# Fitting an antibody to a phage head-tail adaptor

The surface this antibody Fv covers on its target, a phage head-tail adaptor protein from Moraxellaceae, has two parts: a stretch of β-strands with exposed backbone and hydrophobic side chains, and an acidic loop beside it. Every structure and binding effect described here is a computational prediction rather than a measurement.

Target sequence: MARLSRNQLKTPIEILRSIATTNDYGEPVDGEPSVVSTVFCEWLPISANAAITGKVQGVNITAKLYVDIETDIQSTDKIRLIETNQTYTVASVMPVPADKKIMVLCEQK

Starting antibody: VH: EVQLVQSGAEVKKPGSSVKVSCKASGYTFTDYKMHWVRQAPGQGLEWIGYINPENGRTKYAQKFQGRVTLTSDKSTSTAYMELSSLRSEDTAVYYCARFKTIPTVLDVWGQGTTVTVSS VL: DIQMTQSPSSLSASVGDRVTITCRASEHIFKALSWYQQKPGKVPKLLIYNADNLEEGVPSRFSGSGSGTDFTLTISSLQPEDVATYYCQHNLGNRYTFGQGTRLEIK

Backbone model:
């Protein structure tokens, strides 16, 4: 039987970011979200990683993923899971230079 | 005004190397990645790589891996591209270009540096 | 690296014509594709990002479409100032590759 776990862990995502703009009255507002980058990530179910949520108690963490260390991602960004069109809010961005990855924790409300 | 000003034209022999500079002004140098792109006479655009001036990290197109080195100097707001083991096929105009994230684009380009490789 | 192949390599068309330029990626790139215009003697300028989003300030006669491996840039009614070489560029996975370009001329 062929194993499919490797394919399930290679997940295409869009990283979304809003930039503050000015409305017609000169007030700052967030602009429409734009795609910052499209990358593959290693997507991990959070239920399998209950120990990871111990550091983020009080935040409803529903996803964990890894992206390449060079990926432009910020704690204010959102993640769109391309295959499901579901959007997640980034809660934590934690570089792991030894593995050349960034660990990202997300929530979905 | 955002500007990228590149060093002057170079004539080189095969087997030598060239180092092109790109001085940035009018913006915070470390906030944007700097890309390098070349264009051979009568040909299309070819991406070489980028450098993140904030941390010195680079990424190179596979074709140039091992021959190109991108560096930057925060104190002078200057990016550098060094290309070694030059061949006649490396004759091109070399551009630096600032990478803007939203929308994702190379938004400001240097004037170009002509590098001619001839025997 | 992902290869980007444009078609045609060059074309001539009359003012007012509908012009279509295609770009094919060697691998699935989702919508991670931009279109650039380079007029003679000028540096490239962004037209379309994320396959089908028109950059601010670009005339509405330009449009982009496609997803996956096949993409199209369309000029609905060609104007004299549209004489240029057009490039597609993918940006999947923090890498960037241009197509070889399509040279557009007016008859």
């Amino acid at each position: 039987m062929a194993r499919l776990s490797r394919n399930q862990l290679k997940t295409p995502i869009e990283i979304l970011r809003s930039i503050a703009t000015t409305n017609d009255y000169g007030e700052p507002v967030d602009g429409e979200p734009s795609v910052v980058s499209t990358v593959f990530c290693e997507w991990l179910p959070i239920s399998a990683n209950a120990a990871i949520t111990g550091k983020v108690q009080g935040v409803n963490i529903t996803a964990k993923l890894y992206v390449d260390i060079e990926t432009d991602i910020q704690s204010t960004d959102k993640i769109r899971l391309i295959e499901t069109n579901q959007t997640y809010t980034v809660a934590s961005v934690m570089p792991v230079p030894a593995d050349k990855k960034i660990m990202v924790l997300c929530e979905q409300k | 005004e955002v500007q990228l000003v590149q060093s002057g034209a170079e004539v080189k022999k095969p087997g030598s190397s060239v180092k092109v500079s790109c001085k940035a002004s009018g913006y915070t140098f470390t906030d944007y990645k700097m890309h390098w792109v070349r264009q051979a006479p009568g040909q299309g655009l070819e991406w070489i790589g980028y450098i993140n001036p904030e941390n010195g990290r680079t990424k190179y197109a596979q074709k140039f891996q091992g021959r190109v080195t991108l560096t930057s100097d925060k104190s002078t707001s200057t990016a550098y591209m060094e290309l070694s083991s030059l061949r006649s096929e490396d004759t091109a105009v070399y551009y630096c270009a600032r990478f803007k994230t939203i929308p994702t684009v190379l938004d400001v380009w240097g004037q170009g540096t002509t590098v001619t490789v001839s025997s | 690296d992902i290869q980007m192949t444009q078609s045609p390599s060059s074309l001539s068309a009359s003012v007012g014509d509908r012009v279509t330029i295609t770009c094919r990626a060697s691998e699935h790139i989702f919508k991670a594709l931009s279109w650039y215009q380079q007029k003679p003697g000028k540096v490239p300028k962004l037209l379309i990002y994320n396959a089908d989003n028109l950059e601010e300030g670009v005339p509405s006669r330009f449009s982009g479409s496609g997803s996956g491996t096949d993409f199209t840039l369309t000029i609905s009614s060609l104007q004299p100032e549209d004489v240029a070489t057009y490039y597609c560029q993918h940006n999947l996975g923090n890498r960037y590759t241009f197509g070889q370009g399509t040279r557009l001329e007016i008859k």

Numbering runs sequentially along each chain, without an antibody scheme. Antibody residues are labelled heavy or light; unlabelled residues belong to the target. At the start, heavy CDR3 and the light CDRs lie over the strands around V35 to F40, while heavy CDR1 and CDR2 face E70 in the loop. Each round changes the incumbent, the best design so far.

## 1. Heavy T101V

Heavy T101, in CDR3, rests against V36. Replacing it with valine is predicted to be neutral, and the starting design stays. Valine makes the same contact, suggesting that the threonine hydroxyl adds little here.

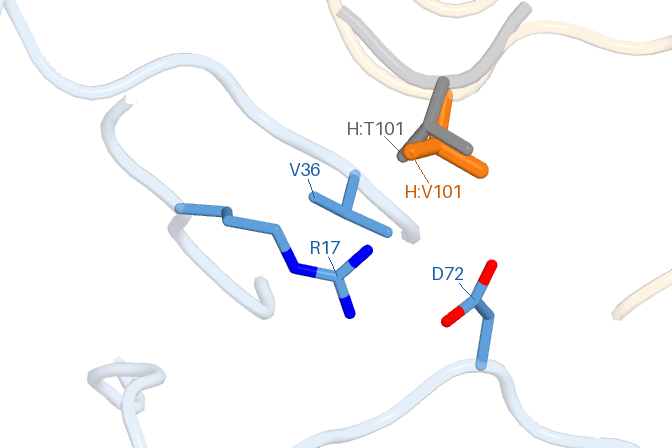
Heavy T101V, with the old side chain gray, the new one orange, and target R17, V36 and D72 blue. Here and below, any dashes link polar atoms that lie close in one sampled model; the text counts only contacts that most of the models share.

## 2. Heavy Y50N and light G93W

Heavy Y50 only grazes E70, while light G93 forms a backbone-to-backbone hydrogen bond with T38. With asparagine and tryptophan in their places, predicted binding is far weaker, and both are dropped. No reliable pose emerges. Tryptophan may crowd the strand, but the two effects cannot be separated.

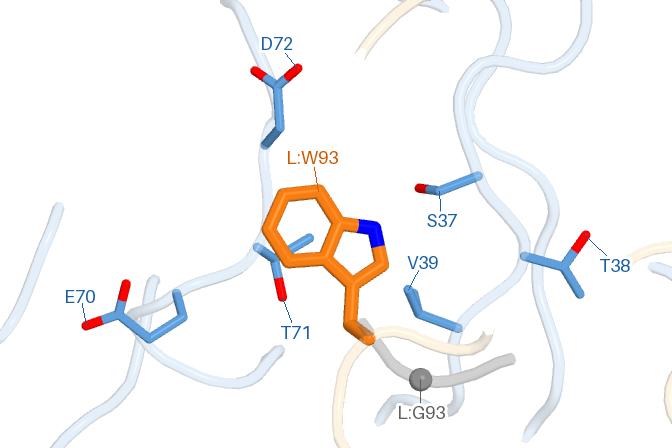
Light G93W beside target S37 to V39 and E70 to D72.

## 3. Heavy T104S and light N94A

Heavy T104 hydrogen-bonds to the backbone of V35 and V36, and light N94 to T71. Trimming them to serine and alanine is predicted to be strongly deleterious. The complex cannot be placed with confidence, so the cause could be the missing methyl, the missing amide or both.

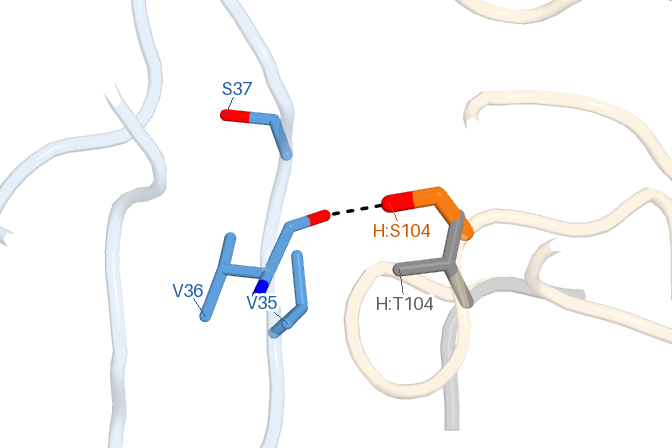
Heavy T104S with target V35, V36 and S37.

## 4. Light N94H

Histidine replaces light N94, the hydrogen-bond partner of T71. Predicted binding is weaker, so asparagine stays. The histidine keeps that bond and packs against V39 and T71, while heavy T101 gains a hydrogen bond to D72. These contacts do not explain the loss.

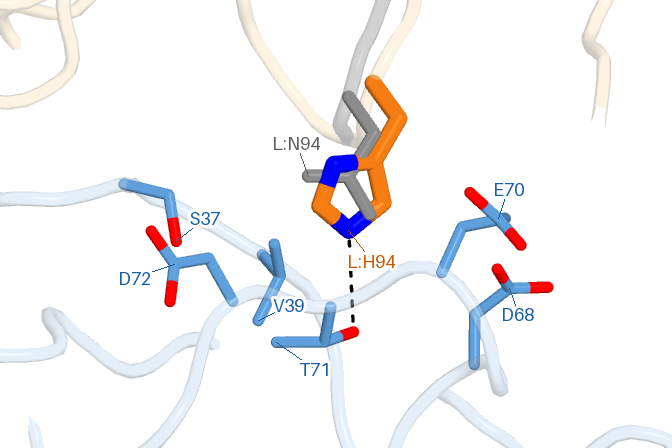
Light N94H near target V39, D68, E70 and T71.

## 5. Heavy T101N and heavy I102Q

Heavy T101 touches V36, and heavy I102 sits among R17, I19, S34 and V36. Giving both amide side chains makes predicted binding much weaker, with no trustworthy pose. Polar groups are plausibly costly to bury against I19 and V36, though neither change is tested alone.

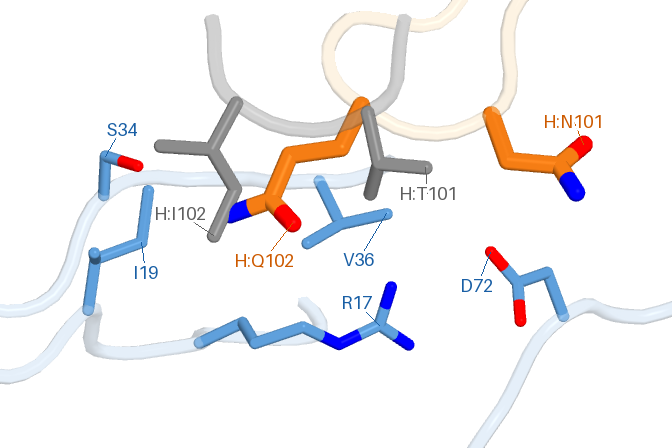
Heavy T101N and I102Q with target R17, I19, S34, V36 and D72.

## 6. Heavy K33A

Heavy K33, in CDR1, hydrogen-bonds to the backbone of E70. Cutting it back to alanine is predicted to be highly deleterious and leaves the binding geometry uncertain. The lysine probably anchors the acidic loop, supplying both a hydrogen-bond donor and a complementary charge.

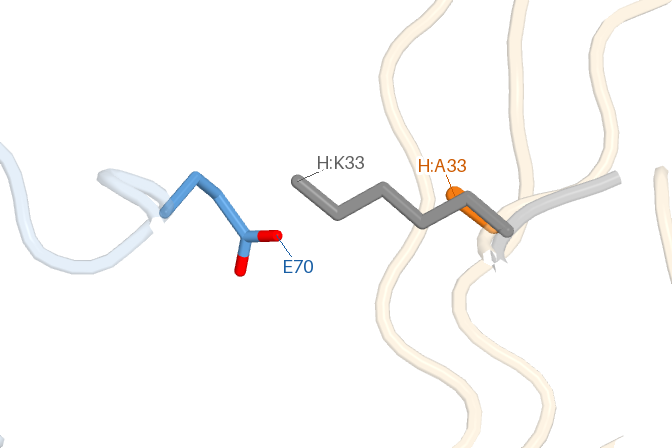
Heavy K33A, laid onto the incumbent's pose, beside target E70.

## 7. Heavy R57M and light F30L

Heavy R57 lies against E70 and forms a salt bridge with it; light F30 covers P12, T38, F40 and I82. With methionine and leucine there, predicted binding is far weaker. No dependable pose is available to show whether the lost charge or the lost aromatic ring matters more.

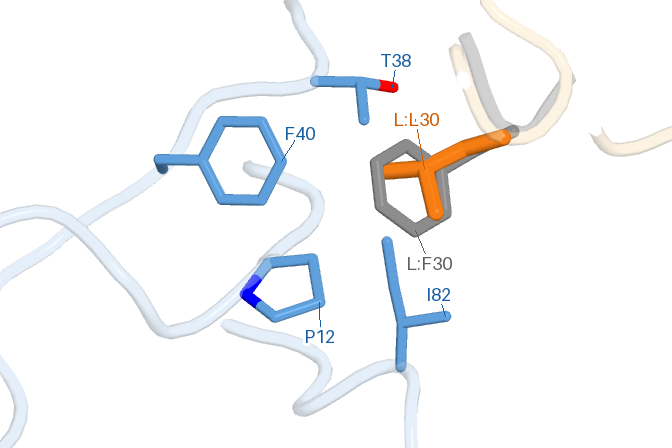
Light F30L with target P12, T38, F40 and I82.

## 8. Light A32P

Light A32, a CDR1 residue touching T38, becomes proline. The change is predicted to be deleterious. Proline still touches T38 and heavy T104 gains packing against V36, but heavy K59 loses its salt bridge to D68. The rigid ring may shift how the whole antibody sits.

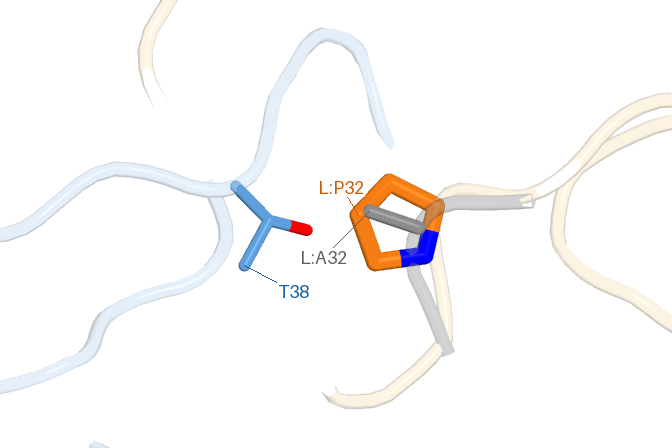
Light A32P beside target T38.

## 9. Heavy T101V and light L92H

Valine again replaces heavy T101 over V36, and histidine replaces light L92, which lies against T38 and F40. Predicted binding is much weaker, and the pose is unresolved. Since heavy T101V alone is neutral, suspicion falls on the histidine, probably a poorer partner than leucine for the nonpolar F40.

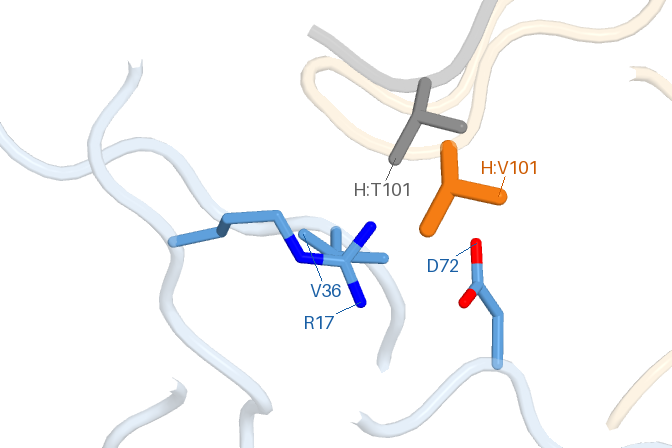
Heavy T101V, laid onto the incumbent's pose, with target R17, V36 and D72.

## 10. Light N91I and light G93E

Light N91 brushes T38, and light G93 bonds to its backbone. Changing them to isoleucine and glutamate is predicted to be strongly deleterious, so the starting design is still the incumbent. Without a credible pose, repulsion between glutamate and the acidic loop is only one possible cause.

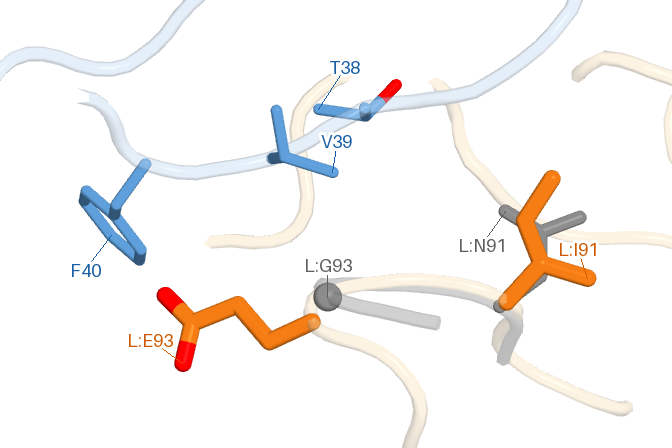
Light N91I and G93E, laid onto the incumbent's pose, with target T38, V39 and F40.

## 11. Heavy R57Y and light N94L

Tyrosine replaces heavy R57, the salt-bridge partner of E70, and leucine replaces light N94, which bonds to T71. Predicted binding is stronger, and this design becomes the incumbent.

Heavy Y57 packs against I69 and E70, and light L94 against V39, D68 and E70. Heavy N52 and N55 now hydrogen-bond to E70, while heavy I102 leaves S34 and heavy T104 loses its bond to V35. Broader packing around the loop, with amides satisfying the glutamate, seems to outweigh the old polar contacts. The credit belongs to the pair.

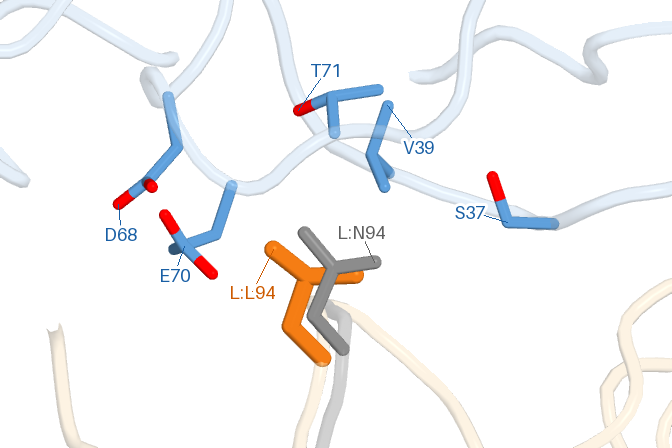
Light N94L among target S37, V39, D68, E70 and T71.

## 12. Heavy I102L and light Y49W

Heavy I102 now touches R17, I19 and V36; light Y49, in the framework, has no consistent target contact. Leucine and tryptophan leave predicted binding about the same and are not kept. Leucine meets the same residues, tryptophan reaches S34, and contact with T38 passes from light A32 to light F30. Heavy 102 apparently accepts a similar aliphatic shape.

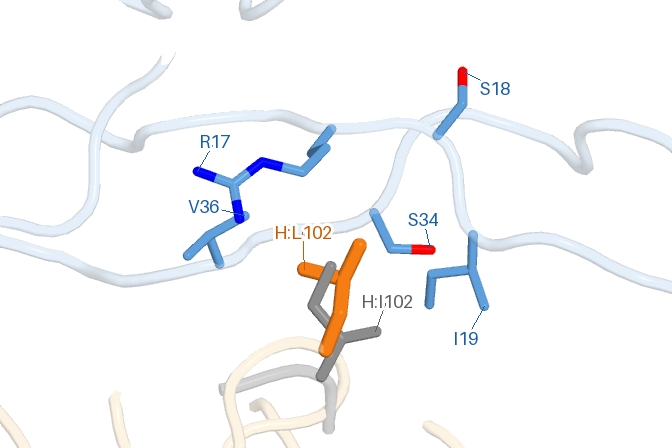
Heavy I102L with target R17, I19, S34 and V36.

## 13. Light G93N

Light G93, which holds T38 backbone to backbone, becomes asparagine. This is predicted to be beneficial and is carried into the new incumbent. The backbone bond survives, and the asparagine both packs against F40 and hydrogen-bonds to its backbone. That added grip on the strand is the likely source of the gain.

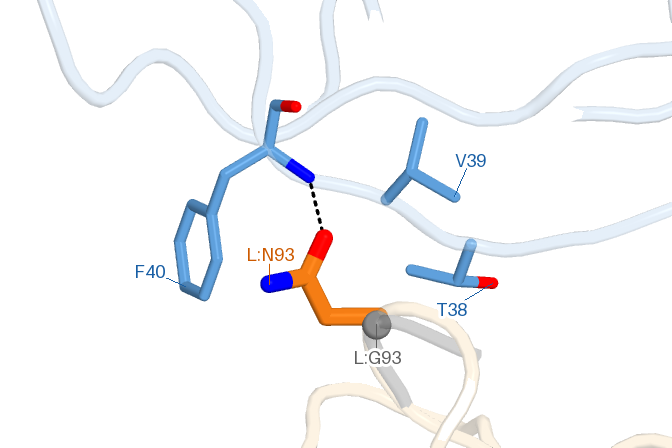
Light G93N alongside target T38, V39 and F40.

## 14. Light A32F and light L92H

Light A32 touches T38, and light L92 touches T38 and F40. With phenylalanine and histidine, predicted binding is far weaker and no convincing pose forms. The histidine is already suspect from round 9, and a large ring in place of alanine may add crowding.

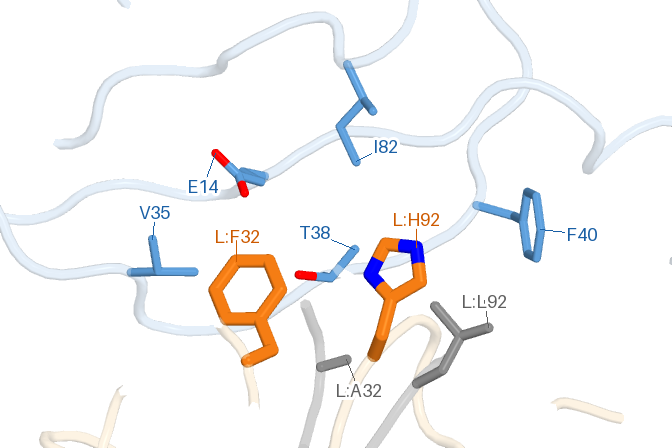
Light A32F and L92H near target E14, V35, T38, F40 and I82.

## 15. Light N93L

Light N93, bonded to the backbone of T38 and F40, becomes leucine. The change is predicted to be severely deleterious, leaving no reliable pose. Leucine is about the size of asparagine, but its side chain cannot hydrogen-bond. It may bury polar target backbone without satisfying it, a cost glycine would avoid.

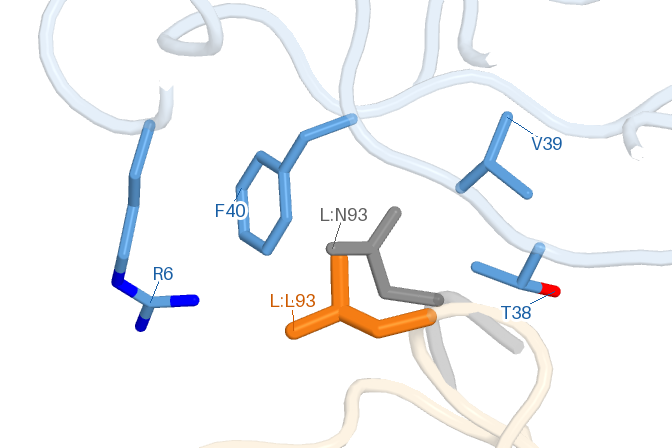
Light N93L with target R6, T38, V39 and F40.

## 16. Light F30E and light L94M

In the incumbent, light F30 covers P12, F40 and I82, and light L94 lies against D68 and E70. Glutamate and methionine make predicted binding much weaker. The glutamate sits on the same hydrophobic patch plus T38, a presumably poor home for a charge, while methionine touches E70 and T71. Heavy K33, N52 and N55 all lose their hydrogen bonds to E70, which a new salt bridge from heavy K59 apparently cannot offset.

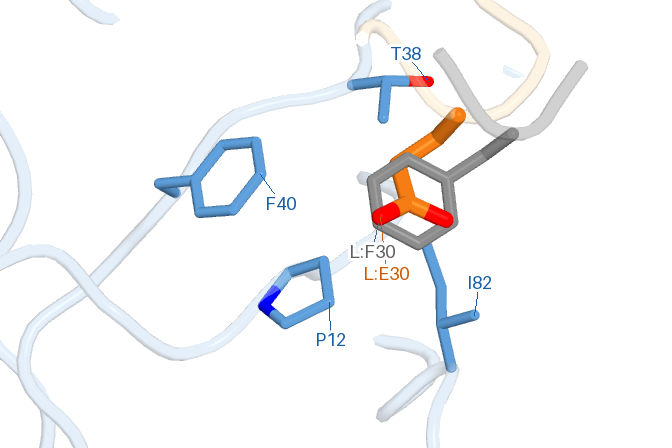
Light F30E against target P12, T38, F40 and I82.

## 17. Heavy T101Q and light N50L

Heavy T101 now touches V36 and hydrogen-bonds to D72; light N50 rests on V35. Glutamine and leucine together are predicted to be neutral, and the incumbent stands. Both keep their packing partners. Glutamine bonds to the V36 backbone instead of D72, while heavy T104 loses its own bond to V36, which looks like a roughly even trade.

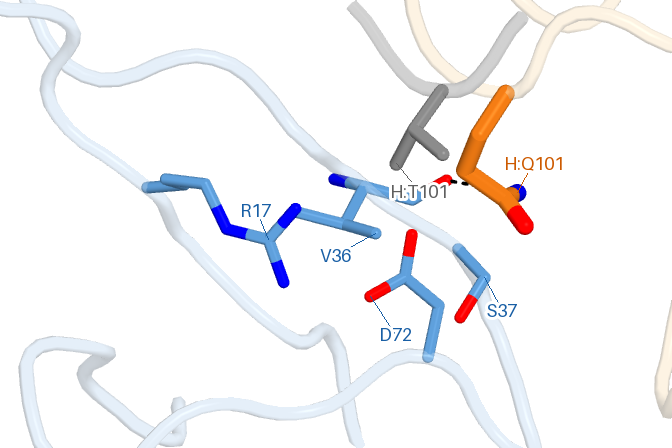
Heavy T101Q with target R17, V36, S37 and D72.

## 18. Light F30Y and light L94Y

Tyrosines replace light F30, over P12, F40 and I82, and light L94, against D68 and E70. Predicted binding is weaker, and neither is kept. Light Y30 holds its patch and adds T38, but light Y94 moves to S37, V39 and T71 and bonds to the D72 backbone. Heavy K33 loses its backbone bond to E70 and heavy K59 its bridge to D68, perhaps because the added bulk displaces the antibody along the loop.

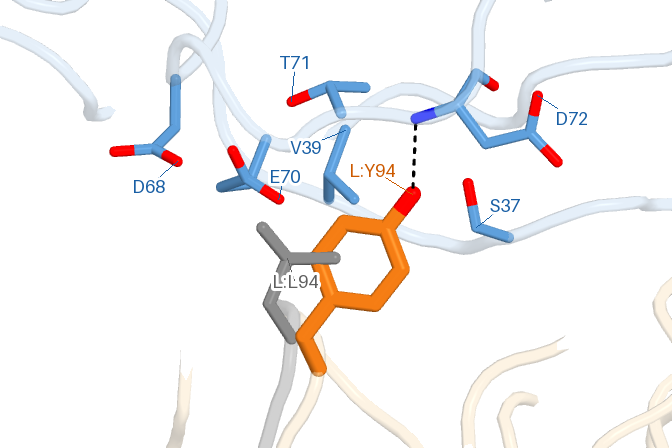
Light L94Y among target S37, V39, D68 and E70 to D72.

## The resulting design

The best design comes from round 13 and carries heavy R57Y, light N94L and light G93N. Its predicted binding is far stronger than the starting antibody's, and its interface is modelled with confidence.

Final sequence: VH: EVQLVQSGAEVKKPGSSVKVSCKASGYTFTDYKMHWVRQAPGQGLEWIGYINPENGYTKYAQKFQGRVTLTSDKSTSTAYMELSSLRSEDTAVYYCARFKTIPTVLDVWGQGTTVTVSS VL: DIQMTQSPSSLSASVGDRVTITCRASEHIFKALSWYQQKPGKVPKLLIYNADNLEEGVPSRFSGSGSGTDFTLTISSLQPEDVATYYCQHNLNLRYTFGQGTRLEIK

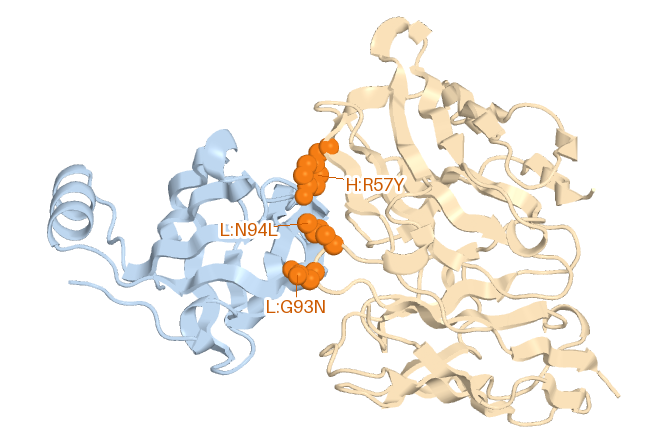
The whole final complex, with the target pale blue, the antibody pale orange and the changed side chains as orange spheres.

## What this target wants

At the acidic loop, the predictions favor lysines at heavy 33 and 59, facing E70 and D68, and amides at heavy 52 and 55 to hydrogen-bond with E70. Around these they favor packing from heavy Y57 and light L94, a preference established only for the pair.

Along the strands, they favor backbone hydrogen bonds from heavy T104 and light N93, flanked by hydrophobic side chains: phenylalanine at light 30 and leucine at light 92 around F40, and isoleucine or leucine at heavy 102 over I19 and V36. Light 32 does best as alanine among the residues tried, while heavy 101 tolerates valine or glutamine.

Single changes argue against removing the heavy K33 side chain, and against proline at light 32, leucine at light 93 and histidine at light 94. Paired changes warn, less directly, against polar or charged groups on the hydrophobic patches. Extra local contacts are not enough for the predictions to favor a change, especially when it loosens the hold on D68 and E70.